# Design review: a minibinder against an Acidaminococcus shikimate dehydrogenase family protein

The target is a shikimate dehydrogenase family protein from Acidaminococcus.

Target sequence: MGFDRMLQAAGISLTGKRVTVLGNGGAAKAVLQVVADRKAETVQILSRHPQQAKESLQHFLAQRPDARVRLYAEAQPGSQVVINTTPVGMFPKVGVSPVPADFTVGAEAAVDIIYNPREPQFLADARKNGAKTCNGLYMLVAQAVVSEEIWQGKALDPALIPAIMKQLEETFHG

Starting binder: MESEEERVERYARELLRKAREIDSLEDAIRWYIHMRILERTQPNPELKRLYRMVKRAFEEVLRRH

Structure prediction before any mutation:
């Protein structure tokens, strides 16, 4: 799982942490599997449609019946790691976040699957609050490297991830 | 019987066409990364050149975004 590889490379630990995941689609399912595998202390899932989310995420919720699915208006603060898997803040609708700016006060890390813009409002707020931040480009690169390791049947050079990130950053700036 | 070089040439032509038609930024990023890795890890210089050509086509797509 590229998300797991990204967490390792970024030095982000979920073990024993209070974790909030925003969204309930396919990206959220993949993220939540890693959250369960790493044994997060608590899991909060924020959704615009909690009943639909409970149905969509029923496999994960069977593994973690203690997890709480909540409306954004009912979100509980205090998570150490917050992960956005929604398109809120993605170009062209920039400058918006799925949570209030102070939701990440005290968090050690914030992760967003969005890569355009490279710093969505959610990550900008988290950086201001002192959290480590990772955008979705990092995850895409990590996923691609892991996939290629599987296809080739061997570990690839660990420097590939930062090298590809550097080249992508240069390509987007011209 | 088709050689490896002939297969990769046909694949490269298909991907160059895909790069001209692609409308998903995420898909273009994934193809770029894939070709970058193939270029880097291919020992045959002729095949490496073909992967580089395709990589550059997807790179141009990324520059327009």
């Amino acid at each position: 799982m590229g998300f797991d590889r990204m967490l390792q490379a970024a030095g982000i630990s979920l073990t024993g942490k209070r974790v909030t995941v925003l969204g309930n689609g396919g990206a959220a399912k993949a993220v939540l599997q890693v959250v369960a595998d790493r044994k997060a202390e608590t899991v909060q899932i924020l959704s615009r449609h909690p009943q639909q989310a409970k149905e969509s995420l029923q496999h994960f919720l069977a593994q973690r019946p203690d997890a709480r699915v909540r409306l954004y208006a009912e979100a509980q603060p205090g998570s150490q790691v917050v992960i956005n898997t929604t398109p809120v803040g993605m170009f062209p609708k920039v400058g918006v976040s799925p949570v209030p700016a102070d939701f990440t006060v005290g968090a050690e890390a914030a992760v967003d699957i969005i890569y355009n813009p490279r710093e969505p409002q959610f990550l900008a707020d988290a950086r201001k609050n002192g959290a480590k931040t990772c955008n979705g480009l990092y995850m895409l690169v990590a996923q691609a490297v892991v996939s290629e390791e599987i296809w080739q049947g061997k570990a690839l050079d660990p420097a590939l991830i930062p090298a590809i990130m550097k080249q992508l950053e240069e390509t987007f700036h011209g | 019987m088709e050689s490896e070089e002939e297969r990769v040439e046909r694949y490269a032509r298909e991907l160059l066409r895909k790069a001209r038609e692609i409308d998903s930024l995420e898909d273009a990023i994934r193809w770029y990364i894939h070709m970058r890795i193939l270029e880097r890890t291919q020992p045959n210089p002729e095949l490496k050149r073909l992967y580089r050509m395709v990589k550059r086509a997807f790179e141009e797509v990324l520059r327009r975004h």

All structures and effects on binding described here are computational predictions, not measurements.

## Round 1: Arg30 to Gln

Binder Arg30, on helix 2, only grazes target Leu140 and Gln143. The bottom line on changing it to Gln is that predicted binding is unaffected, so the starting sequence remains the working design. Gln30 keeps a faint contact with target Leu140, suggesting that the arginine's charge and reach add little here.

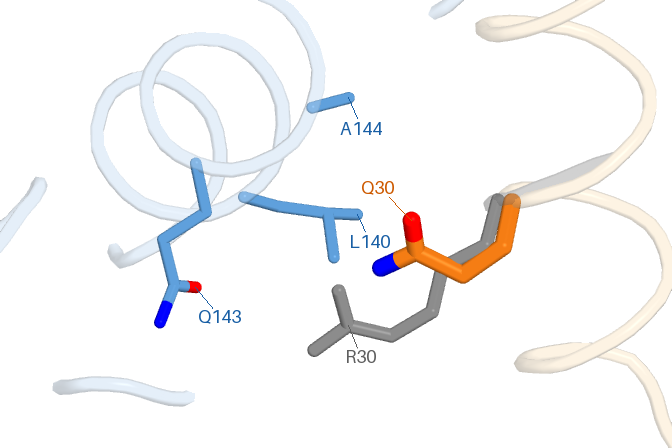
Arg30 to Gln, with the old side chain in gray, the new one in orange and target Leu140, Gln143 and Ala144 in blue. In every panel, a dashed line is a polar contact in that particular model; the description keeps to bonds found in a majority of the models.

## Round 2: Tyr32 to Phe, Ile37 to Leu, Glu59 to Val

On binder helix 2, Tyr32 hydrogen-bonds to target Gln167 and rests against it and Leu168, while Ile37 meets target Val145, Glu148 and Ile164. Glu59, on binder helix 3, hydrogen-bonds to target Thr171. Against the target, the triple variant is predicted to perform on a par with the working design, and it is not kept.

Phe32 preserves the ring's packing, Leu37 loses target Ile164, and Val59 hardly reaches target Thr171. Both hydrogen bonds disappear. The even result could reflect harmless substitutions or opposing effects.

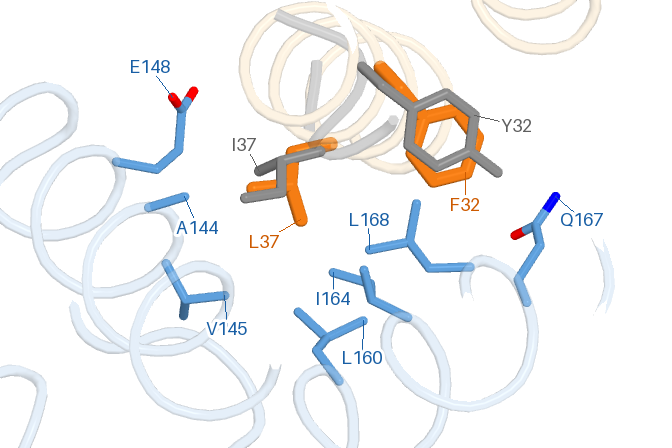
Ile37 to Leu and Tyr32 to Phe, near target Val145, Glu148, Ile164, Gln167 and Leu168.

## Round 3: Tyr32 to Phe

Made alone, this substitution removes just the hydroxyl from binder Tyr32, which hydrogen-bonds to target Gln167. Computed binding is much tighter, and Phe32 enters the working design.

The ring still lies against target Gln167 and Leu168. Binder Leu25, Ile33 and Ile37 gain packing with target Phe172, Leu140 and Ala144, respectively, although binder His34 loses its hydrogen bond to target Glu148. A fully nonpolar ring may let helix 2 settle more closely. In hindsight, Leu37, Val59 or both probably offset this benefit in round 2.

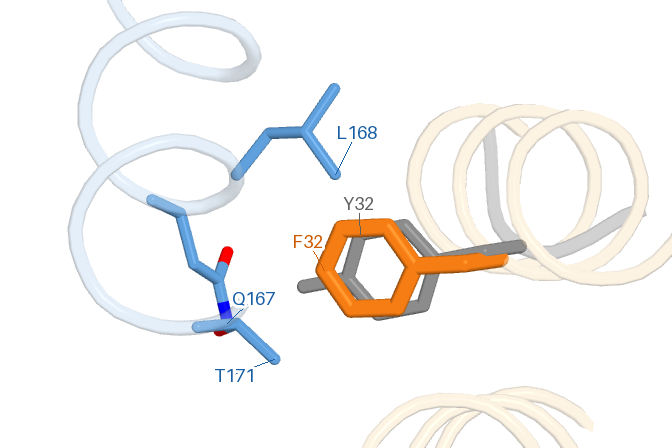
Tyr32 to Phe, beside target Gln167, Leu168 and Thr171.

## Round 4: Lys55 to Arg

Binder Lys55, on helix 3, makes glancing contact with target Gln167. The predicted effect of Arg on binding is favorable, and it is carried forward. Arg55 has no persistent partner on the target, so the contacts do not explain the gain.

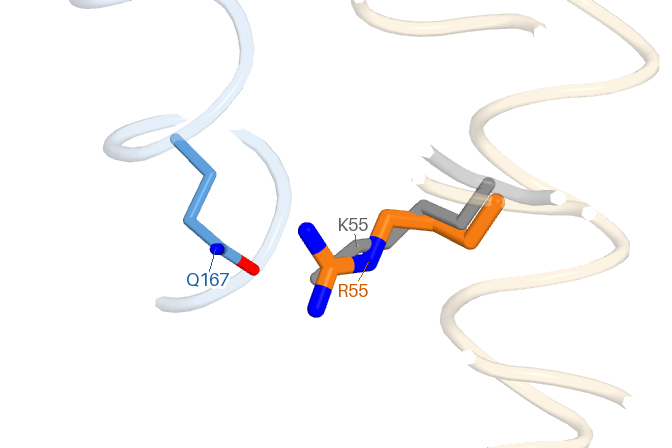
Lys55 to Arg, with target Gln167.

## Round 5: Glu5 to Arg, Glu21 to Ser, Leu47 to Ile

Binder Glu5 and Glu21 sit on helix 1 and Leu47 on helix 3, none in lasting contact with the target. These substitutions likely make the binder neither tighter nor looser, and the working design stands. The new side chains also stay clear of the target, which fits the neutral prediction.

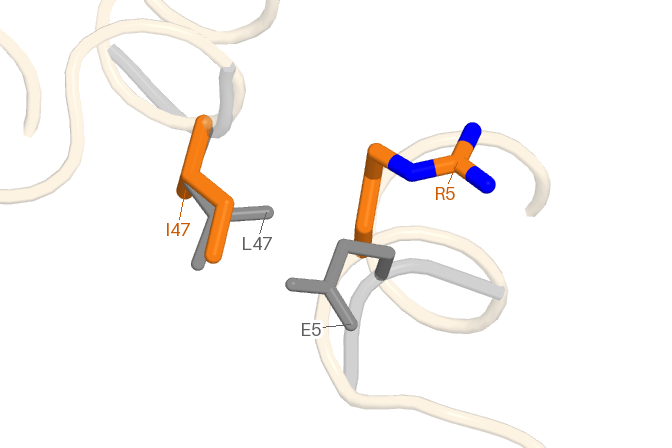
Glu5 to Arg and Leu47 to Ile, with no target residue close enough to draw.

## Round 6: His34 to Val, Ile37 to Pro, Arg63 to Ile

Binder Ile37 nestles among target Ala144, Val145, Glu148 and Ile164. Binder His34 brushes target Glu148, and binder Arg63 brushes target Glu170 and Thr171. The variant is predicted to bind far less strongly and is dropped.

It cannot be placed reliably on the target. Proline is the natural suspect, since it lacks the backbone NH that helical hydrogen bonding needs, but its effect is not separated from the other two.

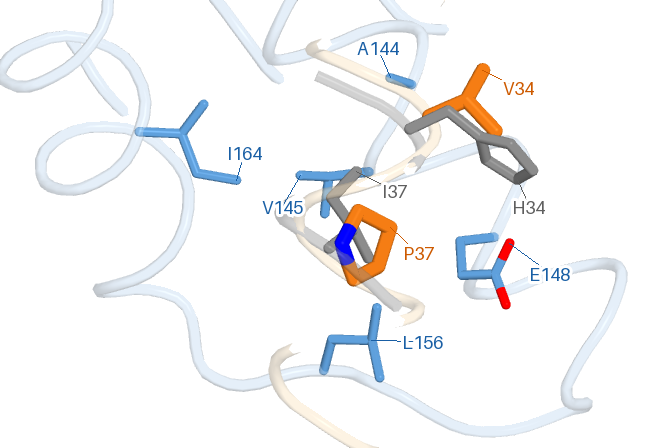
Ile37 to Pro and His34 to Val, overlaid on the earlier design's pose near target Ala144, Val145, Glu148 and Ile164.

## Round 7: Phe32 to Ile, Ile33 to Tyr, Thr41 to Tyr

On binder helix 2, Phe32 leans on target Leu168, and Ile33 fits among target Leu140, Val141, Ala144, Ile164 and Leu168. Binder Thr41 hydrogen-bonds to target Gln152 and touches Leu156. The net prediction is much poorer binding, and none of the three is kept.

No dependable bound structure emerges. Tyr33 may force a large ring with a polar tip into a nonpolar pocket, though losing the Phe32 ring or the Thr41 hydrogen bond could also matter.

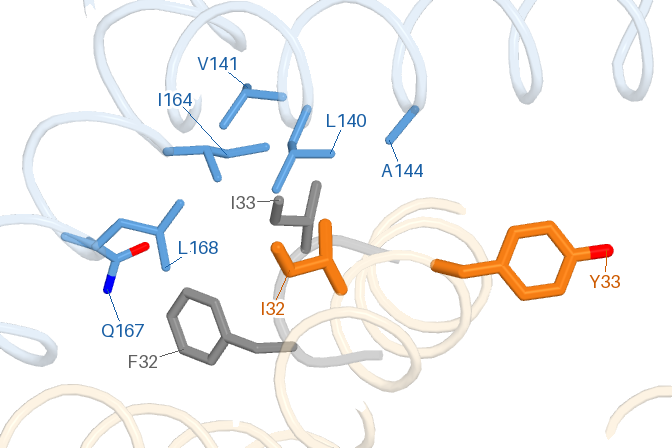
Ile33 to Tyr and Phe32 to Ile, overlaid on the earlier design's pose near target Leu140, Val141, Ile164 and Leu168.

## Round 8: Glu26 to Val, Arg40 to Asn, Glu59 to Leu

Binder Glu26, Arg40 and Glu59 lie against target Tyr115, Leu160 and Thr171, respectively. In the prediction, this form performs far worse than the working design and is set aside.

Each replacement keeps its partner, and only the packing of binder Leu62 with target Thr171 is lost, which hardly explains so large a drop. Val and Asn both favor helices less than the residues they replace, so helix 2 may be less stable.

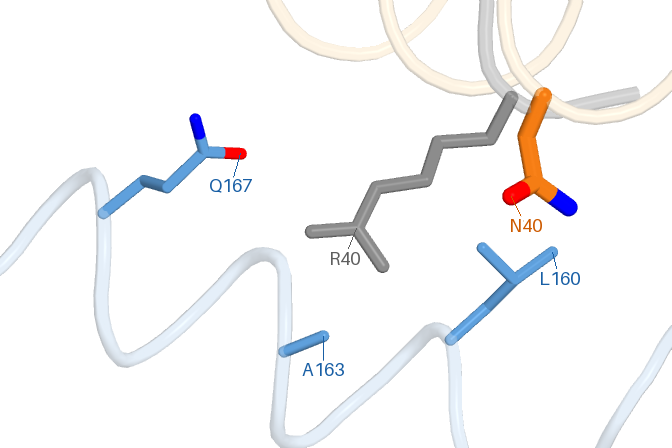
Arg40 to Asn, near target Leu160, Ala163 and Gln167.

## Round 9: His34 to Leu

Binder His34 has only marginal contact with target Glu148 in the working design. Computed binding with Leu is unaltered, and His stays. Leu34 skims the same glutamate, suggesting that a polar side chain is not essential here.

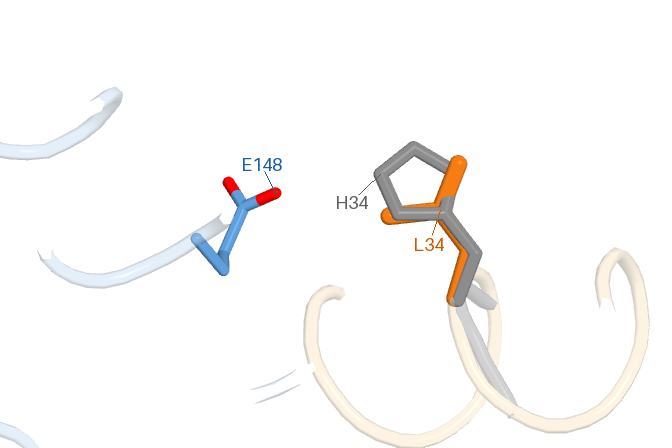
His34 to Leu, beside target Glu148.

## Round 10: Ile33 to Trp

Binder Ile33 sits between two target helices, with Leu140, Val141 and Ala144 on one and Ile164 and Leu168 on the other. Trp is predicted to be strongly unfavorable for binding and is rejected.

The variant has no trustworthy placement on the target. The pocket probably lacks room for an indole ring, which also fits the result for the set containing Tyr33 in round 7.

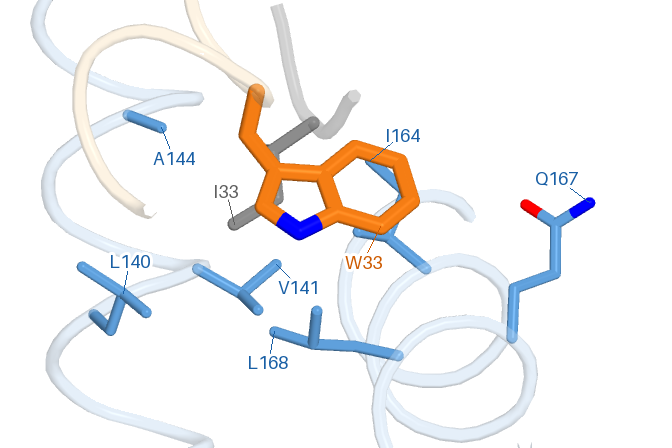
Ile33 to Trp, among target Leu140, Val141, Ala144, Ile164 and Leu168.

## Round 11: Leu25 to Arg, Glu59 to Asp, Leu62 to Phe

Binder Leu25, early in helix 2, contacts target loop residues Asn116 and Phe172, while binder Glu59 and Leu62 both meet target Thr171. The substitutions are expected to make a looser binder, so the working design is unchanged.

Arg25 keeps only target Phe172, Phe62 moves onto that same residue, and the shorter Asp59 loses steady contact. Binder Ile29 also leaves target Leu137, and binder Arg36 loses its hydrogen bond to target Gln167. The cost may be spread over several sites.

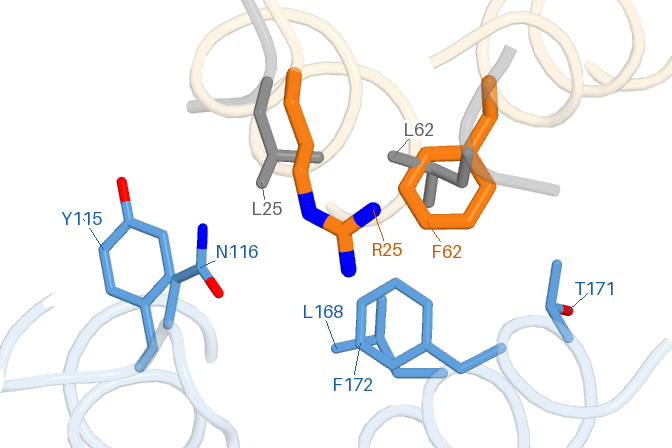
Leu25 to Arg and Leu62 to Phe, near target Tyr115, Asn116, Thr171 and Phe172.

## Round 12: Lys48 to Arg

Binder Lys48, on helix 3, has no regular contact with the target. The Arg variant is predicted to bind about as strongly and is not adopted. Arg48 finds no partner either, and it preserves the charge, so presumably little changes.

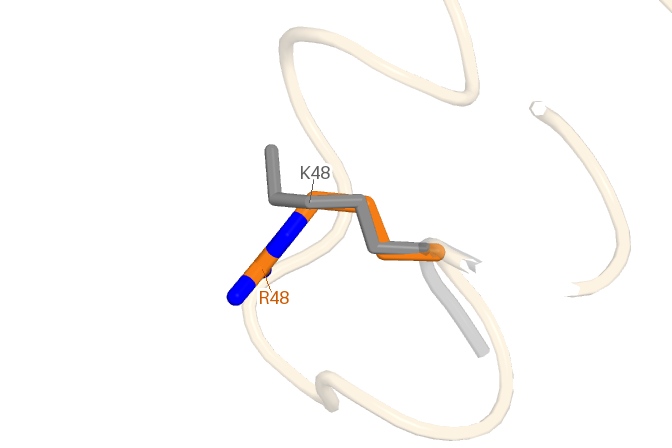
Lys48 to Arg, with no target residue near enough to show.

## Round 13: Glu5 to Arg, Tyr11 to Leu, Arg40 to Ser

Binder Glu5 and Tyr11, on helix 1, are off the interface, whereas Arg40 on helix 2 rests on target Leu160. The bottom line is improved predicted binding, and all three substitutions join the working design.

Arg5 and Leu11 remain out of contact, and Ser40 scarcely reaches target Leu160. Binder His34 regains its hydrogen bond to target Glu148 and binder His65 settles on target Phe172, while binder Arg36 loses packing with target Gln167. The benefit may come from a small shift in how the binder sits. No substitution can be credited alone, although Arg5 also appears in the neutral set of round 5.

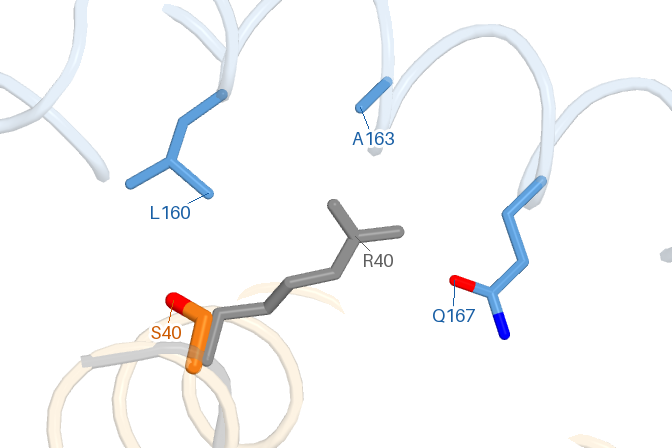
Arg40 to Ser, near target Leu160, Ala163 and Gln167.

## Round 14: Ile29 to Glu

Binder Ile29, one helical turn from Ile33, presses against target Tyr115 and Leu137. Against the target, the Glu form is modelled as far worse than the working design and is discarded. Its bound position is uncertain. The likely penalty is removing water from a carboxylate to bury it on a largely hydrophobic patch.

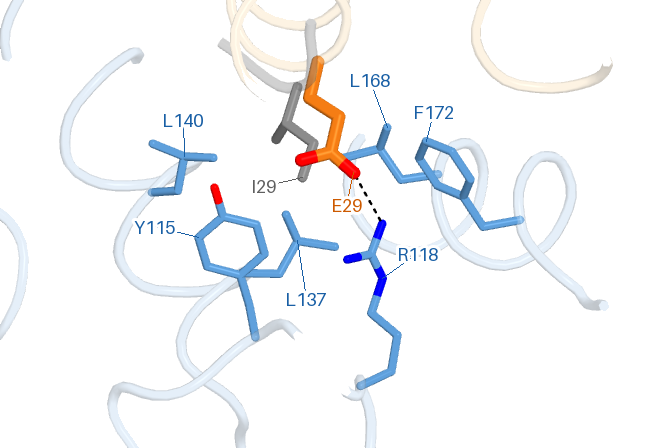
Ile29 to Glu, with target Tyr115, Arg118, Leu137, Leu140, Leu168 and Phe172.

## Round 15: Glu59 to Ile

Binder Glu59 lies alongside target Thr171. Computed binding with Ile is weaker, so Glu stays.

Ile59 only grazes the threonine. Binder Ile29 gains target Phe172, but binder Ile33, His34 and His65 lose their respective interactions with target Ile164, Glu148 and Phe172. Glutamate's combination of length and polarity may suit this edge. Val, Leu and Asp at this position all belong to sets that bring no improvement, which fits that reading without proving it.

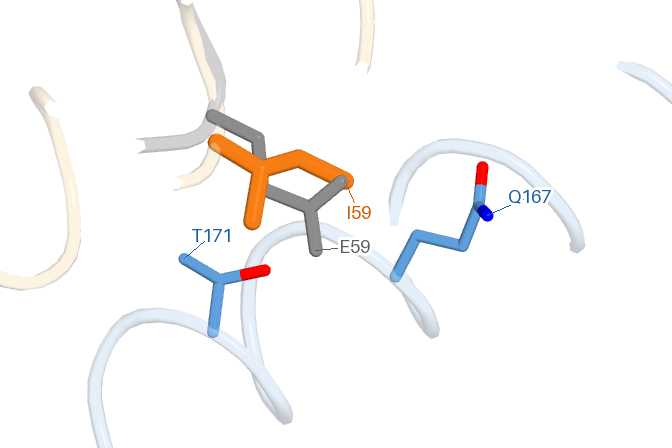
Glu59 to Ile, near target Gln167 and Thr171.

## Round 16: Ile29 to Phe

An aromatic ring now replaces binder Ile29 at its contact with target Tyr115 and Leu137. The predicted effect on binding is neutral, and Ile is retained.

Phe29 keeps both partners and adds target Leu168 and Phe172, but binder Ile33 loses target Ile164 and binder Leu62 loses target Thr171. The site appears to accept a larger hydrophobic group, with local gains offset elsewhere.

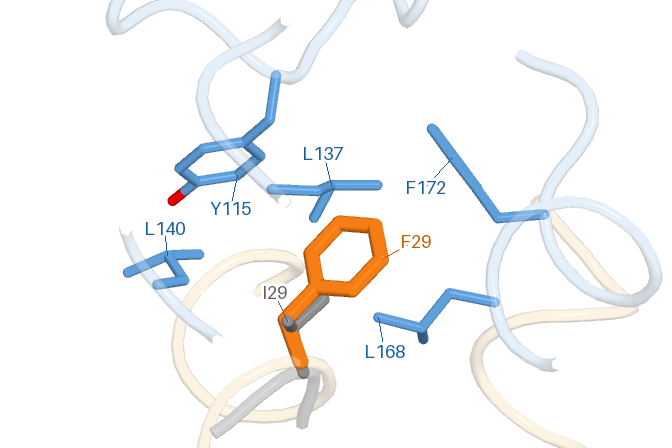
Ile29 to Phe, among target Tyr115, Leu137, Leu168 and Phe172.

## Round 17: Leu62 to Gln

Binder Leu62, near the end of helix 3, sits against target Thr171. Gln is expected to make a much looser binder and is not kept.

Gln62 still touches the threonine and even hydrogen-bonds to it. Farther away, binder Arg7 gains a salt bridge to target Glu148 and contact with target Trp151, while binder Leu25 loses target Asn116 and binder Glu26 loses target Tyr115. This suggests that the binder shifts away from the target loop, and that leucine helps hold its orientation.

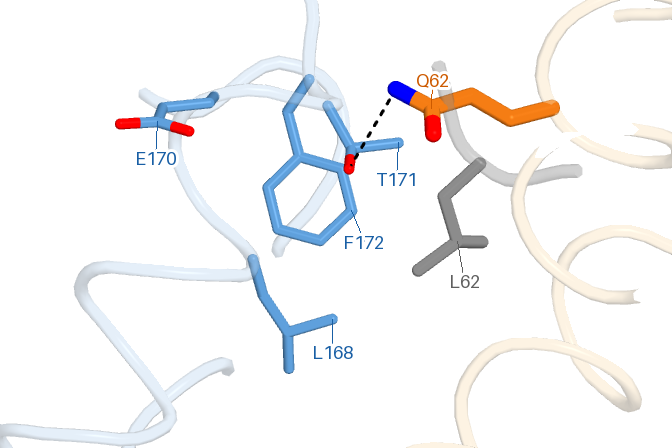
Leu62 to Gln, near target Leu168, Glu170, Thr171 and Phe172.

## Round 18: Glu26 to Asp

Binder Glu26 both hydrogen-bonds to target Tyr115 and lies against it. By prediction, the Asp variant probably binds as strongly, and Glu remains.

Asp26 keeps a hydrogen bond but gives up the packing. Binder Leu25, Ile33 and His65 also lose some contact, while binder Ile29 gains target Phe172. The retained hydrogen bond and charge may be enough here.

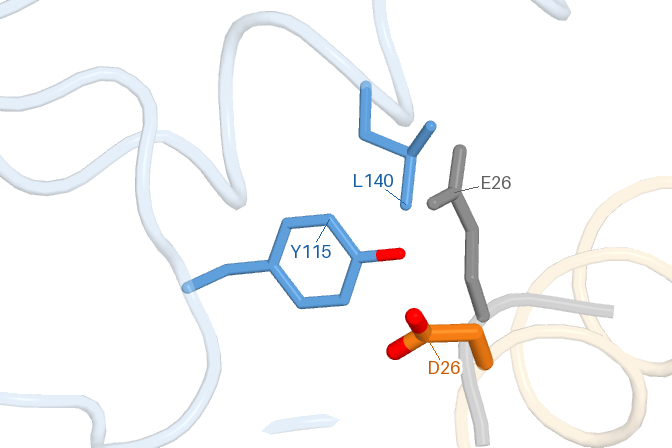
Glu26 to Asp, beside target Tyr115 and Leu140.

## Round 19: Leu25 to Tyr, Ile37 to Leu, Arg55 to Ile

Binder Leu25 contacts target Tyr115, Asn116 and Phe172, binder Ile37 meets target Ala144, Val145, Glu148 and Ile164, and binder Arg55 brushes target Gln167. The net prediction is poorer binding, and the working design stands.

Leu37 keeps the same partners, but Tyr25 only skims target Asn116 and Phe172, and Ile55 makes no lasting contact. Binder Glu26 and Ile29 come away from target Tyr115 and Leu137, respectively. The bulkier Tyr25 may lift this end of helix 2, though Leu37 or the loss of Arg55 could also contribute.

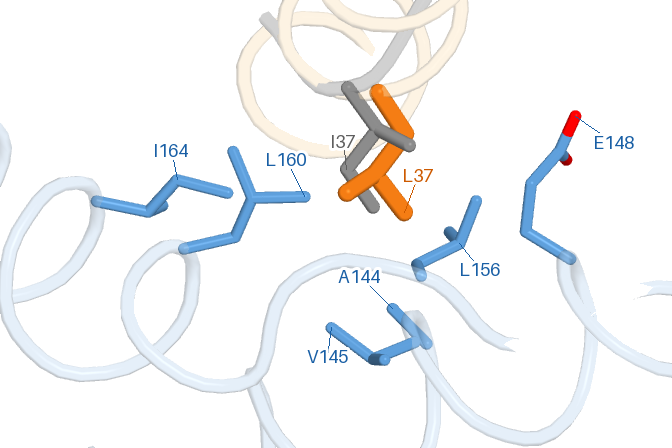
Ile37 to Leu, among target Ala144, Val145, Glu148 and Ile164.

## The resulting design

The best design comes from round 13 and is predicted to bind far better than the start, with a confidently modelled interface. It carries Glu5 to Arg, Tyr11 to Leu, Tyr32 to Phe, Arg40 to Ser and Lys55 to Arg.

Final binder: MESERERVERLARELLRKAREIDSLEDAIRWFIHMRILESTQPNPELKRLYRMVRRAFEEVLRRH

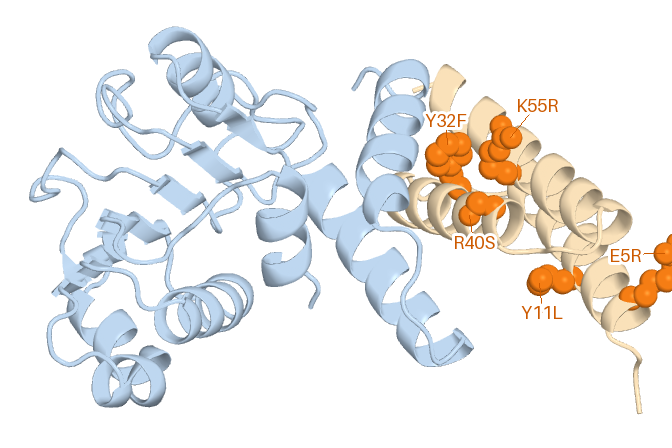
The whole final complex, with the target in pale blue, the binder in pale orange and side chains that differ from the start as orange spheres.

## What this target wants from a binder

The predictions favor a hydrophobic face on binder helix 2, formed by Leu25, Ile29, Phe32, Ile33 and Ile37. Position 32 prefers Phe to Tyr beside target Gln167 and Leu168, even at the cost of a hydrogen bond. Position 33 suits a compact aliphatic side chain between the target helices, while position 29 accepts Ile or Phe against target Tyr115 and Leu137.

Around that face, binder Glu26, Arg36 and Thr41 hydrogen-bond to target Tyr115, Gln167 and Gln152, respectively. Asp serves about as well at binder position 26, and His34 appears replaceable. On binder helix 3, the predictions favor Glu59 and Leu62 against target Thr171, and Arg over Lys at position 55.

The binder substitutions they disfavor individually are Glu at 29, Trp at 33, Ile at 59 and Gln at 62. Proline within helix 2, Tyr at 33, and Arg or Tyr at 25 also look best avoided, although that evidence comes only from combined substitutions.